Engineer: The target is a fimbrial biogenesis chaperone from Enterobacterales, possibly just one domain, and the binder is an antibody Fv.

Target: MFAPSLSDDLPVNHAKELSWSKNGNQIIVKNPSAFYINFMFIKVNGQSIVMKDKNFVAPFSSASYSLPAGGGGKVEWKIINDMGGQSDLYQSSL

Starting design: VH: EVQLAESGGGLVQPGGSLRLSCAASGFTFSNYAMHWVRQVTGNGLEWVSTIYPDGSTSYSDSVKGRFTVSRENAKNALFLQINGLRAGDTAVYYCARGLAEEVPIMALWGRGTLVTVSS VL: DIQMTQSPSSLSASLGDRVTITCRASQTILLFLNWYQQKPGKAPKLLIYGARILQIGVPSRFSGSGSGTDFTLTISSLQPEDFATYYCQQFDPFTPYTFGQGTRLEIK

Predicted starting complex, target first:
């Protein structure tokens, strides 16, 4: 934790704060929080996103992924919680 | 002791070139994003360029095509090649390091090096 | 580019005063905002990052608030060493980083 003043807080409390957008053939996630967000999965219109070696987004950073065929619409995601299990399901419009 | 020190500034004629250097010490240089920011005397700050650990780069529109940022990780050195210099490029040039590995917030700054473009 | 507008451009205040400086972004930047302090002849110093988080070593009289487009830096009790120029800076991942024009704080 590089921000010691946030020691009582958890990544799961910030998972719904992720901001999603489309840029051409890519989906972009912005993480405005001070926590690493580790994804269990990301789906766009029900299709899973290929994350390869980057299944996370760093604090105050972004990540990009190839958008599945069919384009944007609804994005859904779960993160790996602090116990190694899955979070609640979160969703947003693109 | 974590330190950044810029050098290579000086007086140059319009159209000229300089190579700015930033010597880093006290941290694992290769793991950090590095930035160049400039400041005209008595005026505000302008971001110039960033180079990431993976070697990717970004530039402000005002310097694209004229400035090139690079790093030499083995020597803990950041560079800015500044070509086609104009009066508007006159400024103190700072190098800055990211707050943490993978967090490119400009947290550690050098003392700056002055570039003056004579008219 | 995202334009950052600070208010006021300058101000004078007495020791012990509560001081606020505002910063407005031309479009939403979520929490991608930093505050810097710069004293004459020195490099900028990071005070607040991510709009609200105090950098290590910065006195607790400094605080940041806001999100989206409107942000505030507060000094709760002005000290002599707070004479400086203050800059906000947006760092949205997909736009060129831009700074506000600065606010010069003078101590009466």
């Amino acid at each position: 934790m590089f921000a010691p003043s946030l020691s009582d807080d958890l990544p799961v409390n910030h998972a719904k704060e992720l901001s999603w957008s489309k840029n051409g053939n890519q989906i972009i996630v912005k993480n405005p929080s001070a926590f690493y967000i580790n994804f269990m999965f990301i789906k766009v219109n029900g299709q899973s996103i290929v994350m390869k070696d980057k299944n996370f987004v760093a604090p105050f950073s972004s990540a990009s992924y190839s958008l599945p065929a069919g384009g944007g619409g609804k994005v859904e995601w779960k993160i790996i919680n602090d116990m190694g299990g899955q979070s609640d399901l979160y969703q947003s419009s693109l | 002791e974590v330190q950044l020190a810029e050098s290579g500034g000086g007086l140059v004629q319009p159209g000229g070139s300089l190579r700015l250097s930033c010597a880093a010490s006290g941290f694992t240089f290769s793991n950090y994003a590095m930035h160049w920011v400039r400041q005209v005397t008595g005026n505000g700050l302008e971001w110039v360029s960033t180079i990431y650990p993976d070697g990717s780069t970004s530039y402000s529109d005002s310097v694209k095509g004229r400035f090139t940022v690079s790093r030499e990780n083995a020597k803990n050195a950041l560079f800015l090649q500044i070509n086609g210099l104009r009066a508007g490029d006159t400024a103190v040039y700072y190098c800055a390091r990211g707050l943490a590995e993978e967090v490119p917030i400009m947290a550690l700054w050098g003392r700056g090096t002055l570039v003056t473009v004579s008219s | 580019d995202i334009q950052m507008t600070q208010s006021p451009s300058s101000l004078s205040a007495s020791l012990g005063d509560r001081v606020t400086i505002t910063c407005r972004a031309s479009q939403t930047i979520l929490l991608f905002l930093n505050w810097y302090q710069q004293k004459p002849g020195k490099a900028p110093k990071l005070l607040i990052y991510g709009a609200r988080i105090l950098q290590i070593g910065v006195p607790s009289r400094f605080s940041g608030s806001g999100s989206g487009t409107d942000f505030t830096l507060t000094i709760s009790s002005l000290q002599p060493e707070d004479f400086a120029t203050y800059y906000c800076q947006q760092f949205d991942p997909f736009t060129p980083y831009t700074f506000g024009q600065g606010t010069r704080l003078e101590i009466k």

Where is the site?

Analyst: It spans the target's strand residues Ser19, Ser21, Ile28, Lys30, Asn31 and Phe60 to Ser62, plus Phe2, Pro32, Ala34 and Pro59 in loops. H: and L: mark the binder's heavy and light chains, each numbered sequentially; target residues have no prefix. All structures are computed, and every outcome comes from comparing predicted interfaces, not from measurement. Each variant is judged against the parent, the best design so far.

Engineer: What is your estimate for L:Phe32Ser/L:Gly50Phe/L:Ile53Phe: stronger, weaker or unchanged binding?

Analyst: Much weaker, by this estimate. In the parent, L:Phe32 in CDR-L1 lies against Lys30, Asn31, Pro32 and Phe60, while in CDR-L2, L:Gly50 grazes Phe60 and L:Ile53 meets Leu6. The variant has no reliable pose. Losing a central ring and adding bulk nearby could both hurt.

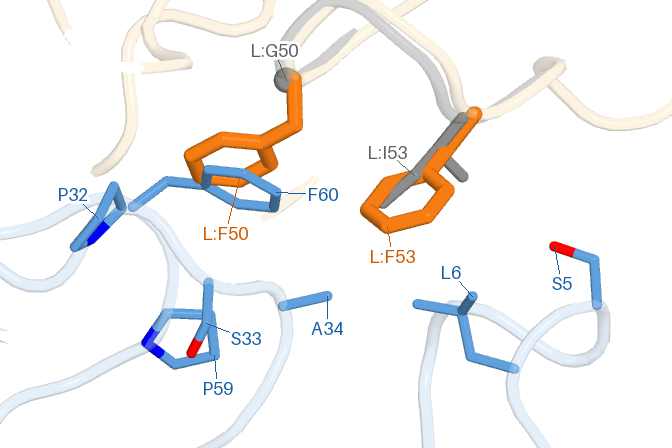
L:Ile53Phe and L:Gly50Phe overlaid on the parent's pose, with old side chains gray, new ones orange, and target residues including Leu6, Pro32 and Phe60 blue. In every panel, a dashed line is a polar contact in that particular model; some don't hold up in repeat predictions, and the text doesn't count them.

Engineer: Does H:Leu99Glu/L:Tyr49Leu/L:Gly50Pro/L:Phe94Leu make it bind better?

Analyst: No, predicted binding is far worse, and the placement is uncertain. In the parent, H:Leu99 and the framework residue L:Tyr49 cover Phe2, the tyrosine also meets Phe60, and L:Phe94 rests on Ile28, Lys30 and Ser62. A charge beside Phe2 may be costly, but no substitution is isolated.

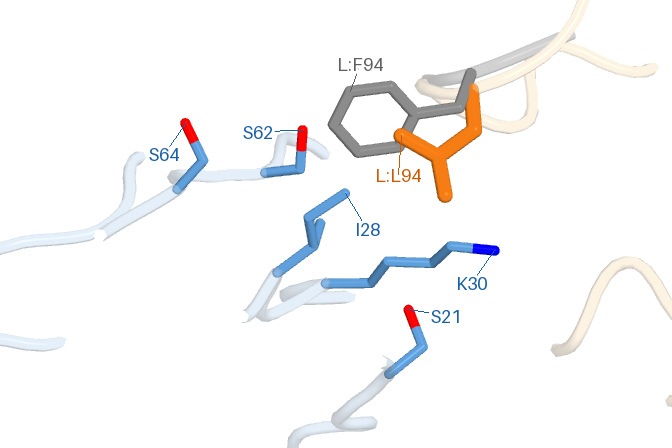
L:Phe94Leu near Ile28, Lys30 and Ser62.

Engineer: How does H:Val103Tyr/L:Ile53Tyr/L:Pro93Asp alter recognition?

Analyst: Modelled recognition worsens. H:Tyr103 keeps Phe2 but trades Phe60 for Pro59, and L:Tyr53 leaves Leu6 for Ser33, Ala34 and Phe60. Proline at L:93 sat against Lys30 and Ser62, whereas aspartate only skims Ser62 and forms no salt bridge. L:Leu30 also loses Pro32, and L:Phe94 loses Ile28.

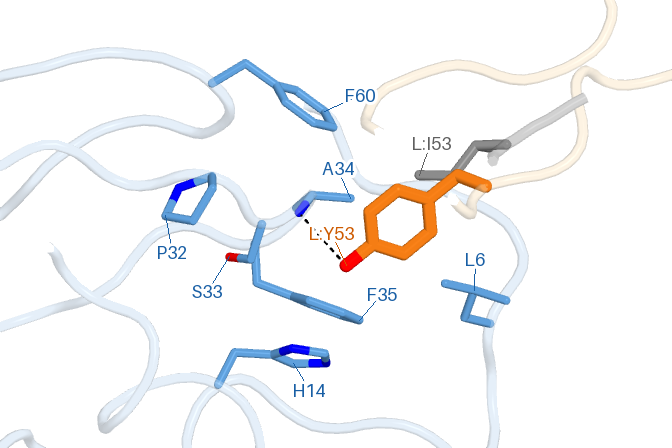
L:Ile53Tyr with Leu6, Ser33, Ala34 and Phe60.

Engineer: Does H:Glu102Gly/H:Val103Ile/L:Leu31Lys reduce its hold?

Analyst: No, the predicted hold becomes firmer, and this is the new parent. In CDR-H3, glycine gives up the glutamate's hydrogen bond to Tyr36 and a backbone one to Ser61, while H:103 shifts from Phe2 and Phe60 to Pro59. L:31 exchanges packing on Pro32 for a salt bridge with Glu17. That pairing or a freer loop might outweigh the losses.

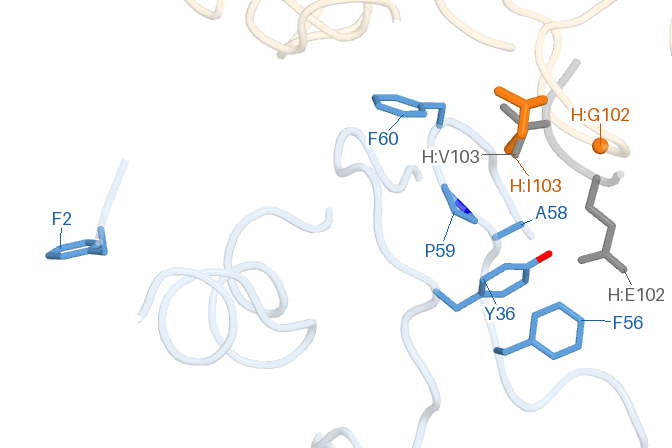
H:Val103Ile and H:Glu102Gly near Phe2, Tyr36, Pro59 and Phe60.

Engineer: Would you estimate that H:Asp54Glu strengthens, weakens or preserves binding?

Analyst: It roughly preserves it, by this estimate, so the parent stays. Neither acid at this CDR-H2 position touches the target consistently. L:Pro93 loses its Lys30 contact, with little apparent effect.

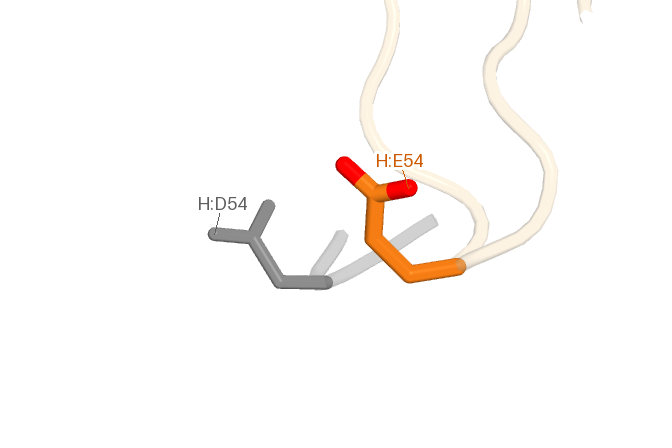
H:Asp54Glu, with no target residue close enough to draw.

Engineer: Is binding better with H:Tyr52Ser/H:Ala100Gly/L:Ile29Val/L:Arg52Ser?

Analyst: Yes, predicted binding goes up, and all are carried forward. None of these positions had a lasting target contact, and afterwards only H:Gly100 brushes Phe2. The contacts don't explain the gain, though smaller side chains might let the loops settle differently.

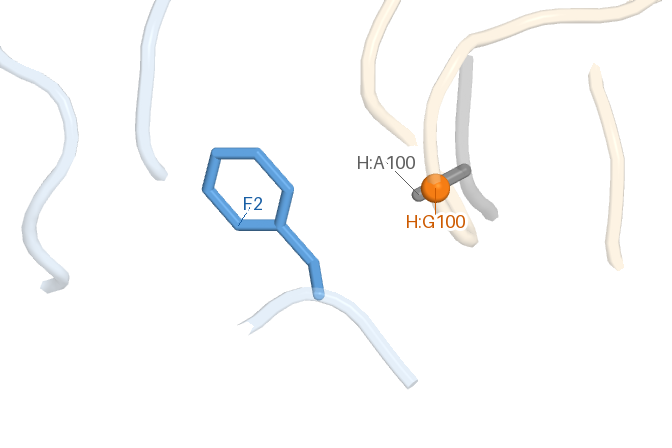
H:Ala100Gly beside Phe2.

Engineer: What does H:Gly100Asp/H:Gly102Glu/H:Ile103Arg do to recognition?

Analyst: It worsens sharply in the prediction. H:Glu102 regains the hydrogen bond to Tyr36, H:Arg103 lies along Pro59 and Phe60, and L:Ile53 reaches Phe60. But H:Asp100 makes no stable contact, and both H:Leu99 and L:Tyr49 lose Phe2. A heavily charged loop seems a poor match for this nonpolar patch.

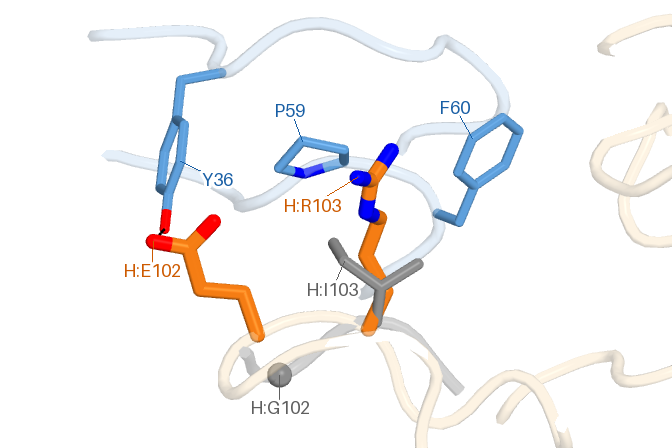
H:Ile103Arg and H:Gly102Glu with Tyr36, Pro59 and Phe60.

Engineer: Does L:Phe32Tyr/L:Tyr49Gln/L:Phe91Leu/L:Phe94Asp loosen the hold?

Analyst: Yes, the expected hold is greatly reduced, and no dependable pose emerges. The parent's rings at L:32, L:49 and L:91 all meet Phe60, and L:Phe94 covers Ile28. Making these side chains smaller or more polar together probably sacrifices too much hydrophobic packing.

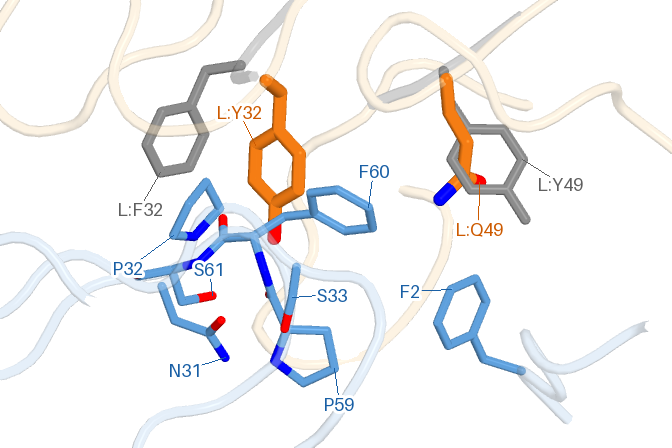
L:Phe32Tyr and L:Tyr49Gln overlaid on the parent's pose near Phe2, Pro32 and Phe60.

Engineer: And your estimate for L:Phe94Leu alone?

Analyst: It strengthens binding, by this estimate, and joins the parent. This CDR-L3 residue keeps Ile28 and Lys30 while letting go of Ser62. Leucine may fit against Ile28 and the lysine's aliphatic stem more easily than a rigid ring. Its earlier appearance in a poor combination hid this benefit.

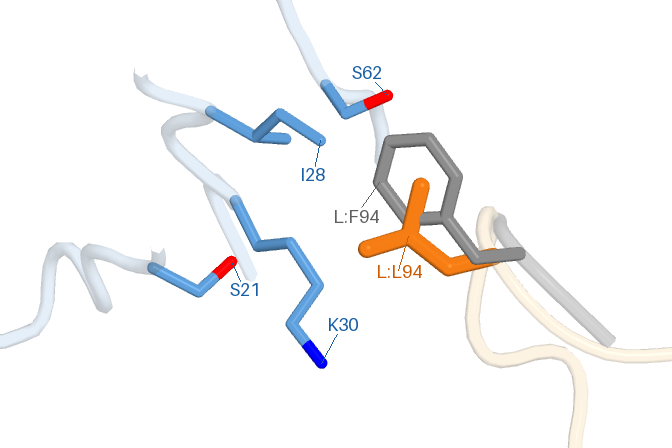
L:Phe94Leu with Ser21, Ile28, Lys30 and Ser62.

Engineer: Does H:Ile105His improve binding?

Analyst: No, it is predicted to bind far worse. Histidine still contacts Phe60, as isoleucine did, but H:Ile103 loses Pro59. A flat, polar ring probably covers Phe60 less well and disturbs the rest of CDR-H3.

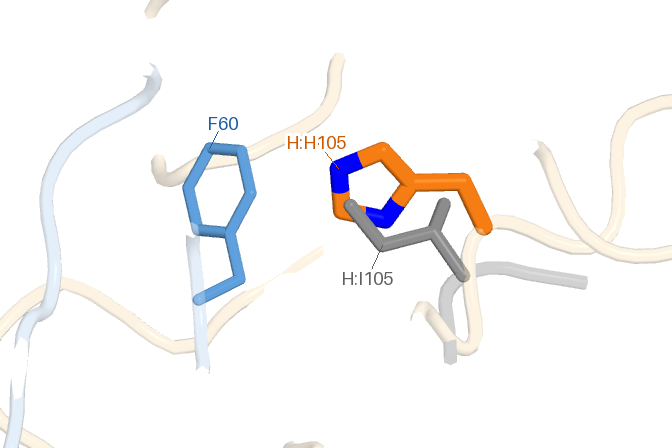
H:Ile105His beside Phe60.

Engineer: How does recognition respond to H:Gly102Ser/L:Phe32Tyr/L:Leu94Ile?

Analyst: Computed recognition falls steeply. H:Ser102 adds only glancing contacts with Tyr36, Ala58 and Pro59. L:Tyr32 keeps the phenylalanine's packing and gains hydrogen bonds to the backbone of Asn31 and Ser61, while L:Ile94 retains Lys30 but loses Ile28. The cause isn't isolated, but extra hydrogen bonds evidently don't guarantee a gain.

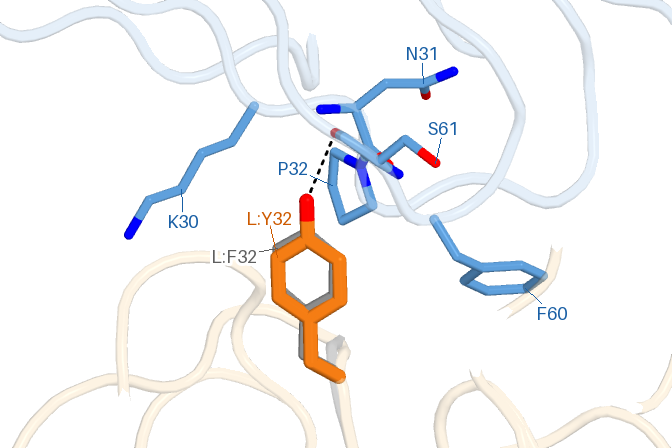
L:Phe32Tyr among Lys30, Asn31, Pro32, Phe60 and Ser61.

Engineer: Is the hold reduced by L:Leu30Val?

Analyst: Yes, the modelled hold is reduced. Leucine in CDR-L1 spans Ser19, Lys30 and Pro32. Valine keeps Ser19 and Pro32 but seems too short to reach Lys30.

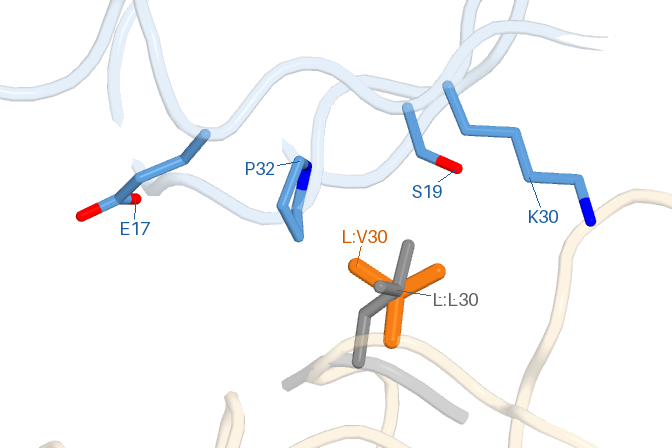
L:Leu30Val near Ser19, Lys30 and Pro32.

Engineer: Which way do you estimate L:Pro93Ser moves binding?

Analyst: It weakens it greatly, by this estimate. Serine loses proline's packing on Lys30 and Ser62, and L:Leu30 comes away from Ser19 and Pro32, although L:Ile53 gains Phe60. Aspartate here also came with L:Leu30 losing Pro32, so proline may both supply contact and brace the light-chain loops.

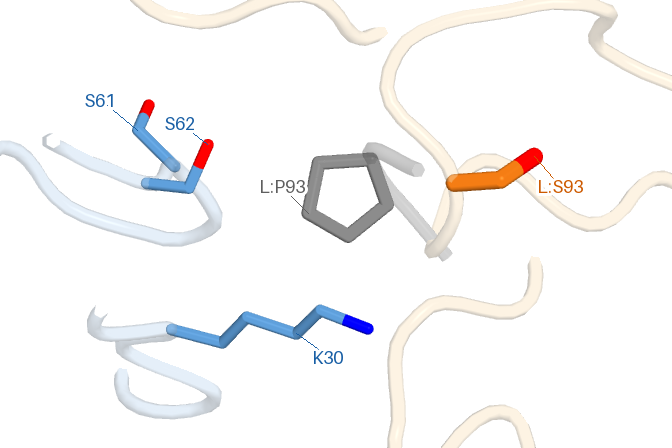
L:Pro93Ser with Lys30, Ser61 and Ser62.

Engineer: Does it bind better with L:Leu94Pro?

Analyst: No, predicted binding is much worse. Proline loses leucine's contacts with Ile28 and Lys30, and L:Leu30 loses Ser19. A new backbone hydrogen bond from L:Pro93 to Lys30 and contact between L:Ile53 and Phe60 don't compensate. This position seems to need a side chain that reaches outward.

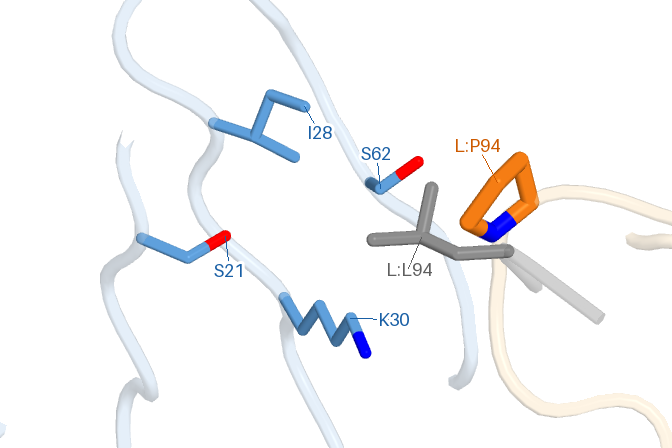
L:Leu94Pro near Ile28, Lys30 and Ser62.

Engineer: How does H:Leu99Phe/L:Leu30Phe/L:Phe32Leu/L:Tyr49Arg change recognition?

Analyst: Predicted recognition deteriorates badly, leaving no trustworthy pose. The parent uses H:Leu99 and L:Tyr49 against Phe2, and L:Leu30 and L:Phe32 against Lys30 and Pro32. Swapping rings and aliphatic chains may spoil the fit, and arginine brings charge near Phe2 and Phe60, but the effects can't be separated.

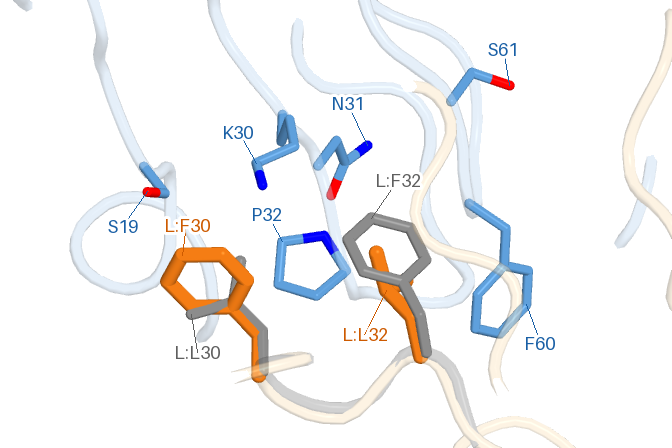
L:Phe32Leu and L:Leu30Phe overlaid on the parent's pose near Ser19, Lys30, Pro32 and Phe60.

Engineer: Which design is best overall?

Analyst: The one carrying H:Tyr52Ser/H:Ala100Gly/H:Glu102Gly/H:Val103Ile and L:Ile29Val/L:Leu31Lys/L:Arg52Ser/L:Phe94Leu. It is predicted to bind far better than the start, with a confidently modelled interface.

Final design: VH: EVQLAESGGGLVQPGGSLRLSCAASGFTFSNYAMHWVRQVTGNGLEWVSTISPDGSTSYSDSVKGRFTVSRENAKNALFLQINGLRAGDTAVYYCARGLGEGIPIMALWGRGTLVTVSS VL: DIQMTQSPSSLSASLGDRVTITCRASQTVLKFLNWYQQKPGKAPKLLIYGASILQIGVPSRFSGSGSGTDFTLTISSLQPEDFATYYCQQFDPLTPYTFGQGTRLEIK

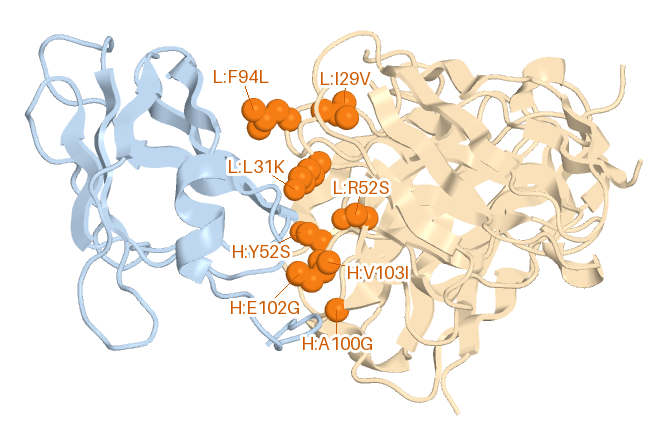
The final complex, with the target pale blue, the binder pale orange and side chains that differ from the start as orange spheres.

Engineer: So what does this target want from a binder?

Analyst: The predictions favor close-fitting, largely nonpolar cover. Phe60 takes aromatic rings at L:32, L:49 and L:91, plus isoleucine at H:105. Phe2 takes H:Leu99, L:Tyr49 and H:Ile103, which also meets Pro59. Lys30 is surrounded by L:Leu30, L:Phe32, L:Pro93 and L:Leu94, with L:Asp92 pairing with its charge. The salt bridge from L:Lys31 to Glu17 is not among the final contacts, so it is a doubtful anchor.

Single substitutions give the firmest guidance: they favor leucine at L:94, reaching Ile28, and argue against proline there, valine at L:30, serine at L:93 and histidine at H:105. Combinations suggest, less certainly, keeping glycines at H:100 and H:102, and avoiding added charge around Phe2 or wholesale replacement of the rings around Phe60.